The target is a MOSC domain-containing protein from Wenzhouxiangella sp.

Target sequence: MLKYVSLLETRAGGGSRQTGARLKDDGTILIEGHDLGPGVDVFLGAGMTEYEWALSIKPPGVRALKMALACDDDVLAALGQRFSGDASADLQPFLDSNDVPYEFWSRLGE

Starting minibinder sequence: HLLFRLLIKEELKEIKEFVKKVKKKTGKSSIVLQASSSDASMAKLIHRFFNKYSVDYEEVLDILED

Co-folded model of the target and the binder:
């Protein structure tokens, strides 16, 4: 069973964007992303070149996610199959439309 | 597409004003946002922007330069 899957990795214009999912020891799935570079500063201003974020899906939510994916086995593999590349932008809307509970956190950094 | 570009400019202006204000108030080099805080709508706006638009700033520069 996978403990990590990369959903998106891009590099362009002196910056990078990375999104991945990991399975923590307590059964929580952490979906996290990290954007770096001058493109971030264009959005945020004030010398902010880093945008980091995470969605945290606790075990009850993981059960709901597995049901929504029709997955009874490797949930990270299922996420990788369905939400990689350009499709990674569809993951959070999928959680919302299937009432999968999660907590959201972000950090804007210099 | 003019209305779309104006909305992008207004959203970016709002985001940048927020970031500037918080950095000035806190003096910190980073800002942490949580969906359960008073800044939840700004956190959602910022994330929607990053989720929808490339970090390749040339696309955004085209919008801002019009």
């Amino acid at each position: 069973m996978l403990k990590y899957v990369s959903l998106l990795e891009t590099r362009a214009g002196g910056g990078s964007r990375q999104t991945g999912a990991r399975l923590k020891d307590d059964g929580t799935i952490l979906i996290e992303g990290h954007d770096l570079g001058p493109g971030v500063d264009v959005f945020l201003g004030a010398g902010m070149t880093e945008y980091e974020w995470a969605l945290s899906i606790k075990p009850p939510g993981v059960r709901a996610l597995k049901m929504a994916l029709a997955c009874d086995d490797d949930v990270l593999a299922a996420l990788g199959q369905r939400f990689s590349g350009d499709a990674s932008a569809d993951l959070q809307p999928f959680l919302d439309s299937n009432d999968v509970p999660y907590e959201f956190w972000s950090r804007l950094g210099e | 597409h003019l209305l779309f570009r104006l909305l992008i400019k207004e959203e970016l202006k709002e985001i940048k004003e927020f970031v500037k204000k918080v950095k000035k108030k806190t003096g910190k080099s980073s800002i942490v946002l949580q969906a359960s805080s008073s800044d939840a709508s700004m956190a959602k706006l910022i994330h929607r922007f990053f989720n929808k638009y490339s970090v390749d700033y040339e696309e955004v520069l085209d919008i801002l330069e019009d």

All structures and binding effects here are model predictions, so experiments might show something different.

Step 1. Do tryptophan in place of the binder's Ile15 and alanine in place of its Ser54 hurt or help predicted binding?

Result: Neither. Ile15, in the first helix, rests on target Leu44. Tryptophan keeps that contact, hydrogen-bonds to the same residue's backbone and reaches target Leu108, while Ala54, in a loop, settles against target Phe43. Binder Ile31 loses its packing on Leu108, however, so the gains may be offset. The starting design remains the current lead.

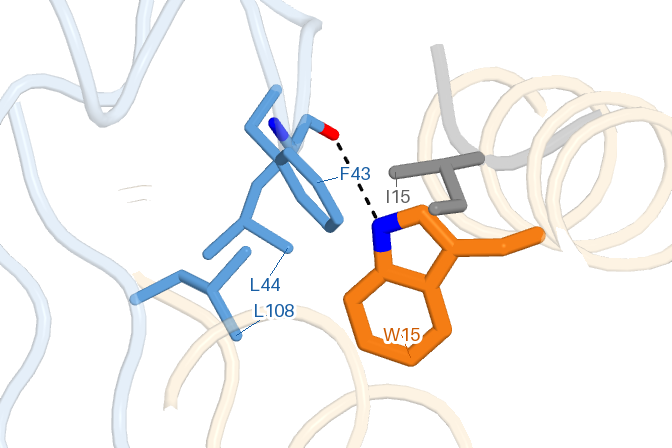
Tryptophan in place of Ile15 near target Phe43, Leu44 and Leu108, with the old side chain gray, the new one orange and target residues blue. Throughout, dashed lines are the polar contacts of just the one model drawn; only those that persist from model to model count as bonds in the text.

Step 2. Is a binder with asparagine in place of Gln34 and glutamine in place of Ile46 worth synthesizing for tighter binding?

Result: Probably not; predicted binding looks unchanged. Either amide at strand position 34 only grazes the target. In the second helix, polar Gln46 gives up isoleucine's packing on target Tyr51 and Leu108, but binder Val19 picks up Leu108, perhaps compensating. Neither mutation is kept.

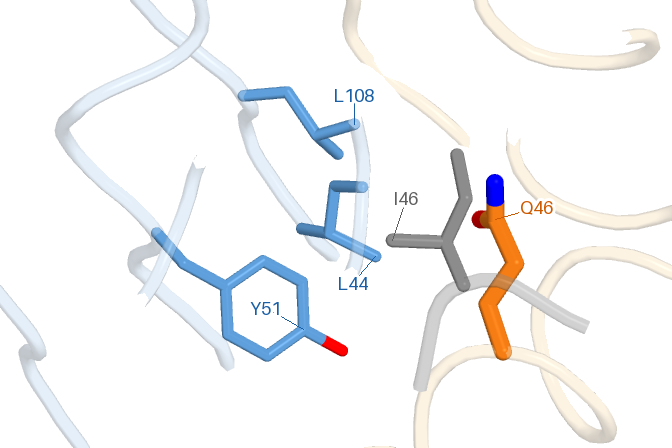
Glutamine in place of Ile46, with target Leu44, Tyr51 and Leu108.

Step 3. For binding, is a binder with leucine in place of Ile15 and methionine in place of Val60 an upgrade or a downgrade?

Result: A predicted downgrade. Leu15 has no lasting hold on target Leu44. In the third helix, Val60 touches target Val42 and Phe43, whereas methionine keeps only Phe43. Either loss of hydrophobic packing could be responsible, and both mutations are dropped.

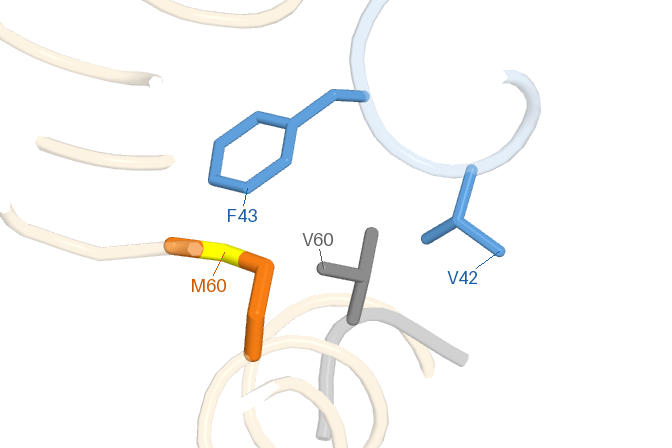
Methionine in place of Val60, with target Val42 and Phe43.

Step 4. Does histidine in place of the binder's Lys16 weaken the interaction?

Result: No, the interaction is predicted to tighten. From the first helix, lysine hydrogen-bonds to the backbone of target Val42. Histidine bonds to the backbones of both Val42 and Phe43 and still packs on target Leu44, so its compact polar ring seems to suit this helical stretch. Farther away, binder Ser37 gains backbone pairing with target Tyr102. This variant becomes the current lead.

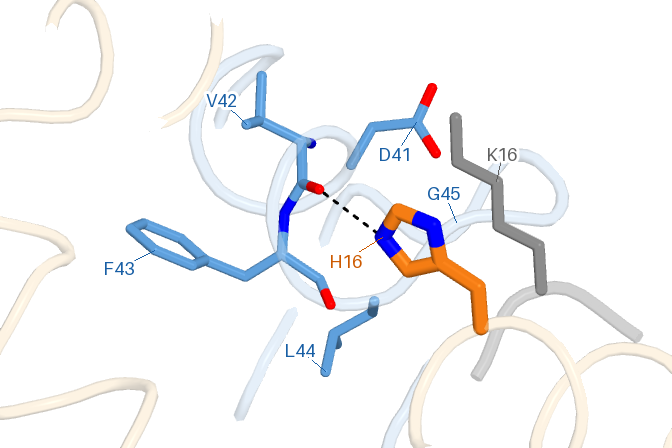
Histidine in place of Lys16, with target residues Asp41 through Gly45.

Step 5. What happens to binding with leucine in place of the binder's Val60?

Result: It is predicted to go down. Like methionine, leucine keeps target Phe43 but loses Val42, and binder Ser37 also lets go of target Pro101 and Tyr102. A short, branched side chain may fit position 60 better than a longer one. Valine stays.

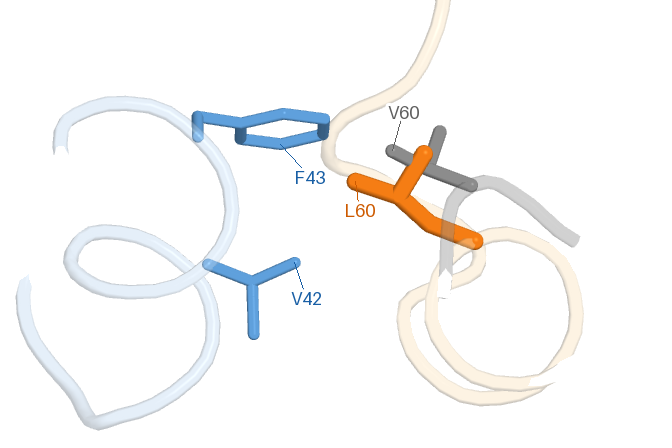
Leucine in place of Val60, with target Val42 and Phe43.

Step 6. Does isoleucine in place of the binder's His47 hurt or help predicted binding?

Result: It hurts. His47, in the second helix, hydrogen-bonds to target Tyr51 and packs among Tyr51, Trp53, Gln92 and Phe104. Isoleucine retains only Trp53 and Phe104. Losing touch with the polar partners Tyr51 and Gln92 is a plausible cause, and the mutation is discarded.

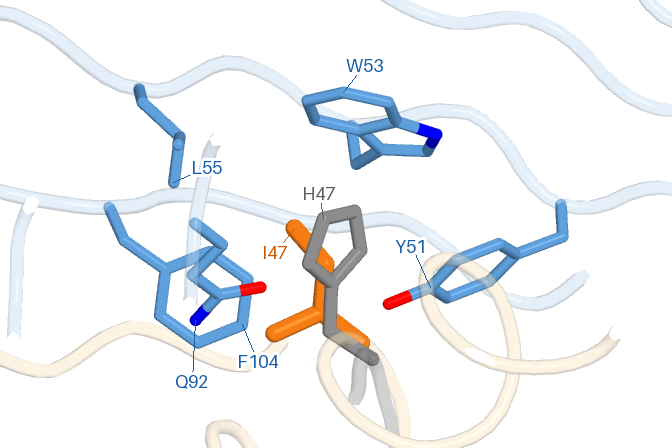
Isoleucine in place of His47, with target Tyr51, Trp53, Gln92 and Phe104.

Step 7. Is a binder with isoleucine in place of Val32 and tyrosine in place of Leu33 worth synthesizing for tighter binding?

Result: No, it is predicted to bind worse. Ile32 packs on target Trp105 and Arg107 as valine does, and Tyr33 keeps the strand's backbone pairing with target Ser106 while adding Leu108. The cost may lie elsewhere, as binder Lys44 loses its salt bridge to target Asp96 and its hydrogen bond to Tyr102. The current lead stands.

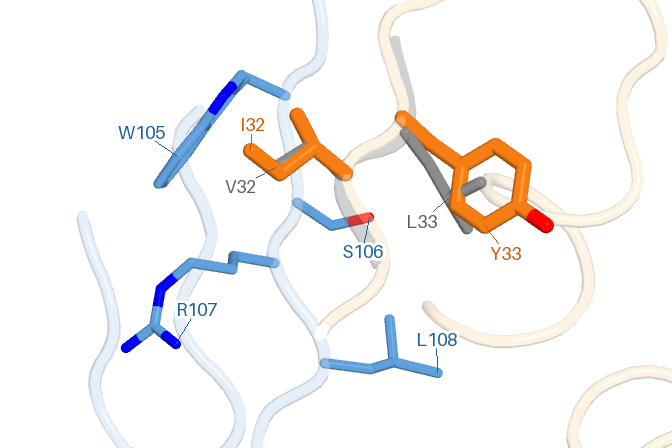
Isoleucine in place of Val32 and tyrosine in place of Leu33, with target Trp105 through Leu108.

Step 8. For binding, is valine in place of the binder's Ile31 an upgrade or a downgrade?

Result: A predicted downgrade. Valine preserves the strand's backbone pairing with target Leu108 but, being a carbon shorter, misses Met48. Binder Ser37 also loses target Pro101 and Tyr102, so the cause need not be local. Isoleucine stays.

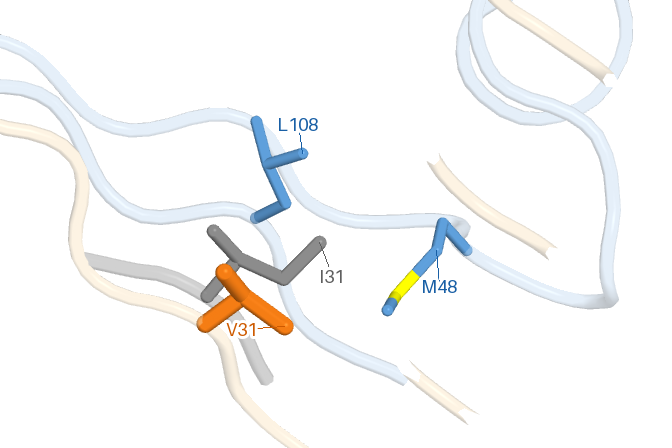
Valine in place of Ile31, with target Met48 and Leu108.

Step 9. Do alanine in place of the binder's Lys20 and leucine in place of its His47 weaken the interaction?

Result: No, the predicted interaction is essentially unaffected. Position 20, in the first helix, only brushes target Ala46 either way. Leu47 keeps histidine's packing partners, including target Gln92, and hydrogen-bonds to Tyr51 through its own backbone. That may explain why it is tolerated where isoleucine is not. Neither mutation is kept.

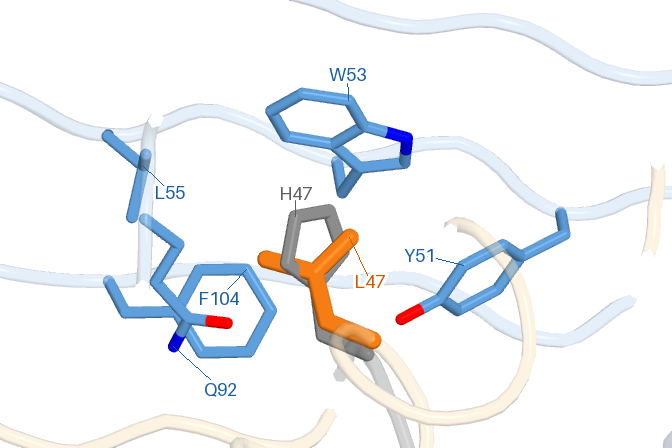
Leucine in place of His47, with target Tyr51, Trp53, Gln92 and Phe104.

Step 10. What happens to binding with leucine in place of the binder's Lys44 and asparagine in place of its His47?

Result: It is predicted to go up. In the second helix, the new leucine trades lysine's bonds to target Asp96 and Tyr102 for packing on Tyr102 and Phe104, plus a backbone hydrogen bond to Gln92. Asn47 hydrogen-bonds to both target Tyr51 and Gln92 while staying against Trp53 and Phe104. Pairing a greasy side chain with an amide seems to suit this aromatic, partly polar patch, though their shares cannot be separated. Both mutations enter the current lead.

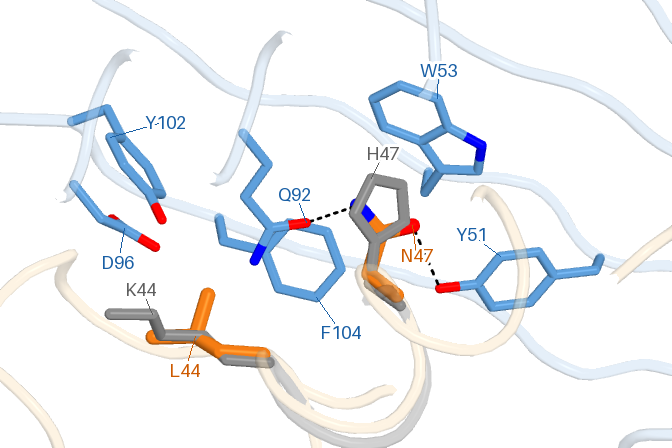
Leucine in place of Lys44 and asparagine in place of His47, with target Tyr51, Trp53, Gln92, Asp96, Tyr102 and Phe104.

Step 11. Do threonine in place of the binder's Leu12 and glutamine in place of its Lys23 hurt or help predicted binding?

Result: Neither. In the first helix, Thr12 largely withdraws from target Phe43. Gln23 replaces lysine's salt bridge to target Glu110 with a hydrogen bond and loses Ala46 and Met48. These contacts may contribute little, but the mutations bring no gain and are left behind.

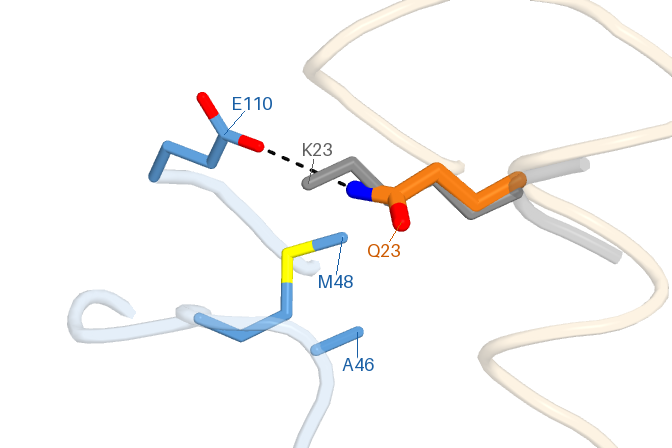
Glutamine in place of Lys23, with target Ala46, Met48 and Glu110.

Step 12. Is a binder with methionine in place of Leu44 and tryptophan in place of Val55 worth synthesizing for tighter binding?

Result: No, it is predicted to bind worse. Methionine still packs on target Tyr102 and Phe104 but lacks the backbone bond to Gln92. Trp55, in a loop, reaches target Arg17, where valine has no stable contact. Binder Ser36 and Ser37 meanwhile lose their hydrogen bond to target Glu103 and backbone pairing with Tyr102, respectively, which may outweigh that gain. Both mutations are dropped.

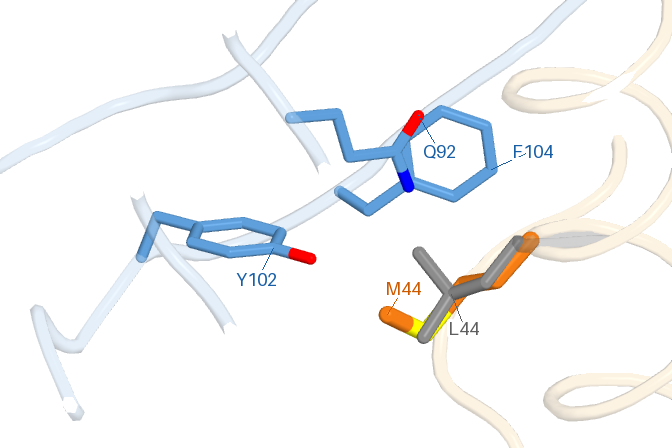
Methionine in place of binder Leu44, with target Gln92, Tyr102 and Phe104.

Step 13. In the current lead, is valine in place of Ile31 an upgrade or a downgrade for binding?

Result: Neither; a sideways move in the predictions. This time valine keeps both the packing on target Met48 and the pairing with Leu108. Its effect appears to depend on the surrounding design. Isoleucine is retained.

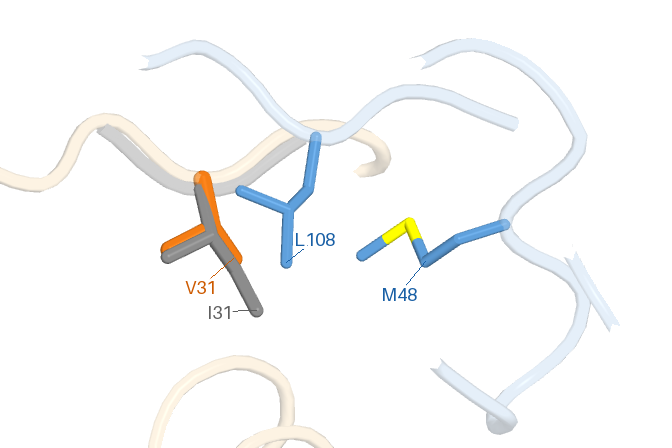
Valine in place of Ile31, with target Met48 and Leu108.

Step 14. Does histidine in place of the binder's Ser54 weaken the interaction?

Result: No, the predicted interaction is essentially unaffected. Serine now hydrogen-bonds to target Arg17 and touches Phe43, while histidine simply lies against Arg17. The serine's hydrogen bond therefore seems dispensable. The current lead is unchanged.

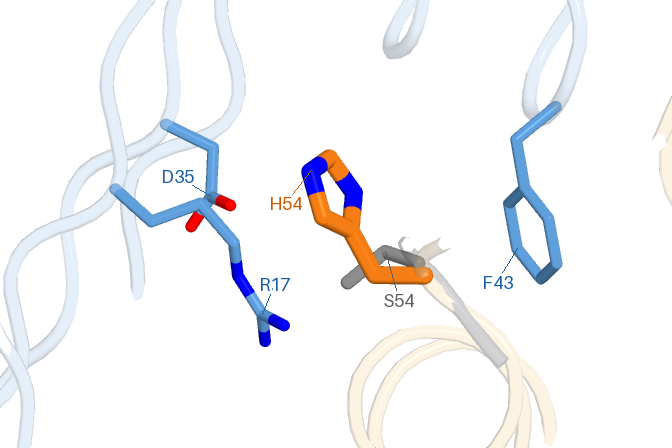
Histidine in place of Ser54, with target Arg17, Asp35 and Phe43.

Step 15. What happens to binding with tryptophan in place of the binder's Ala35 and tyrosine in place of its Phe50?

Result: It is predicted to go down. Trp35 keeps the strand's backbone pairing with target Phe104, but its bulk adds no packing. In the second helix, Tyr50 gains a hydrogen bond to target Asp35 and loses Val40. Binder Leu33, Ser36 and Ser37 also shed contacts, suggesting a disturbed strand. The pair is rejected.

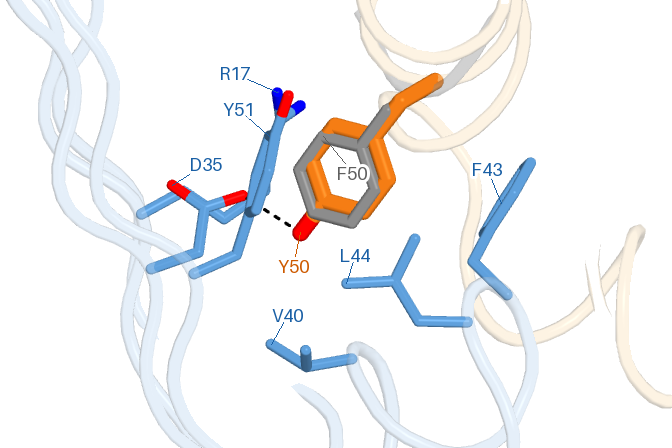
Tyrosine in place of Phe50, with target Asp35, Val40, Phe43 and Tyr51.

Step 16. Do valine in place of the binder's Ile31 and tryptophan in place of its Phe49 hurt or help predicted binding?

Result: Neither. Trp49, in the second helix, packs on target Phe43 just as phenylalanine does. Val31 loses target Met48 without an overall penalty, so that lost contact alone probably does not explain step 8. Neither mutation is kept.

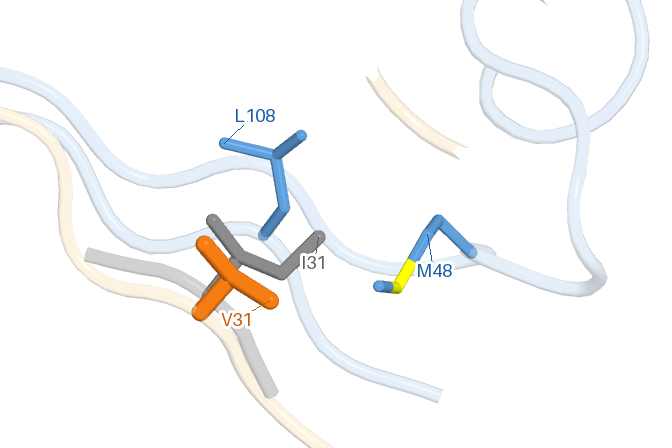
Valine in place of Ile31, with target Met48 and Leu108.

Step 17. Is a binder with histidine in place of Leu33 and tyrosine in place of Ser37 worth synthesizing for tighter binding?

Result: No, it is predicted to bind worse. Backbone pairing survives at both positions, but the more polar His33 loses leucine's packing on target Leu108. Tyr37, in the loop after the strand, lacks the hydrogen bond that serine's side chain makes to the backbone of target Tyr102. Either loss could matter, and the current lead stands.

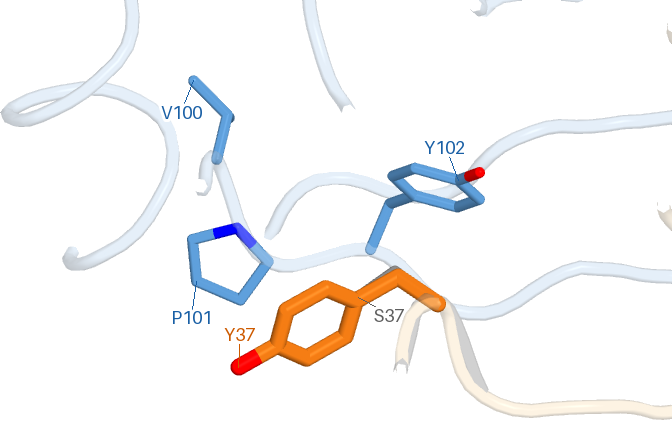
Tyrosine in place of Ser37, with target Val100, Pro101 and Tyr102.

Step 18. For binding, is a binder with tyrosine in place of Phe50 and alanine in place of Ser54 an upgrade or a downgrade?

Result: A predicted upgrade. Tyr50 adds a hydrogen bond to target Asp35 while keeping phenylalanine's packing on Asp35, Val40, Phe43 and Tyr51. Ala54 packs on target Arg17 and Phe43, and binder Asn51 takes over hydrogen bonding to Arg17. The smaller alanine may make room for the tyrosine hydroxyl, but neither mutation is tested alone. Both are kept.

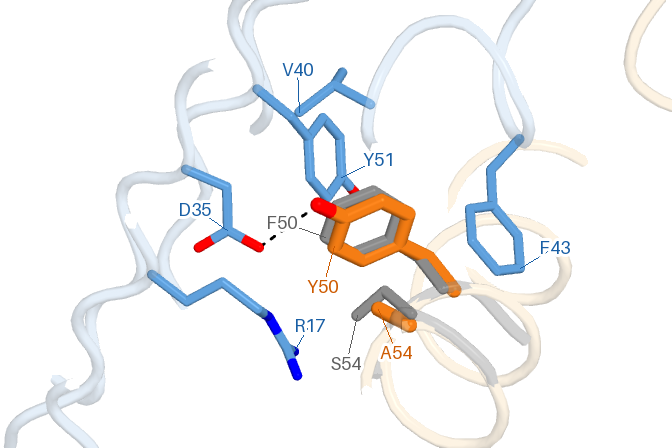
Tyrosine in place of Phe50 and alanine in place of Ser54, with target Arg17, Asp35, Val40, Phe43 and Tyr51.

The best design overall carries His16, Leu44, Asn47, Tyr50 and Ala54. It is predicted to bind far better than the starting design, with a confidently modelled interface.

Final sequence: HLLFRLLIKEELKEIHEFVKKVKKKTGKSSIVLQASSSDASMALLINRFYNKYAVDYEEVLDILED

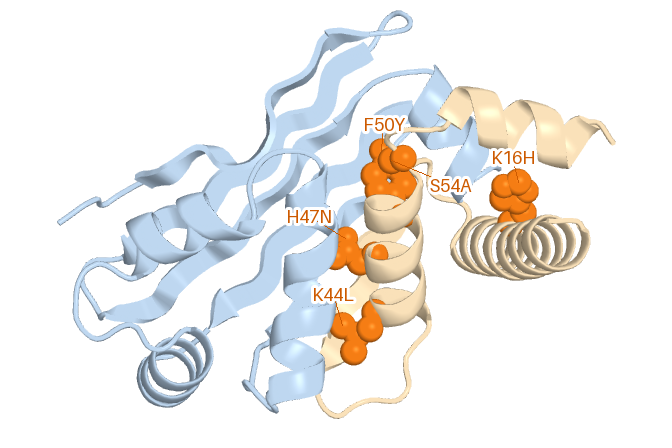
The final complex, with the target pale blue, the binder pale orange and the side chains that differ from the start as orange spheres.

Against this target, the predictions favor a binder strand that pairs with the backbone from target Tyr102 to Glu110. Binder positions 31 and 33 suit aliphatic side chains facing target Met48 and Leu108, and the strand's end suits small residues, Ala35 and Ser37. Around target Val42, Phe43 and Leu44, they favor hydrophobic cover, including binder Ile15, Phe49 and Val60, with His16 bonding to the target backbone.

On the binder's second helix, the favored pairs are leucine at 44, against target Tyr102 and Phe104, with asparagine at 47, bonding to Tyr51 and Gln92; and tyrosine at 50, bonding to target Asp35, with alanine at nearby 54. The predictions argue against longer side chains at binder position 60, isoleucine at 47 and, less certainly because those mutations come in pairs, bulky aromatics at 33, 35 or 37. Above all, they favor new contacts that leave the existing ones along the strand intact.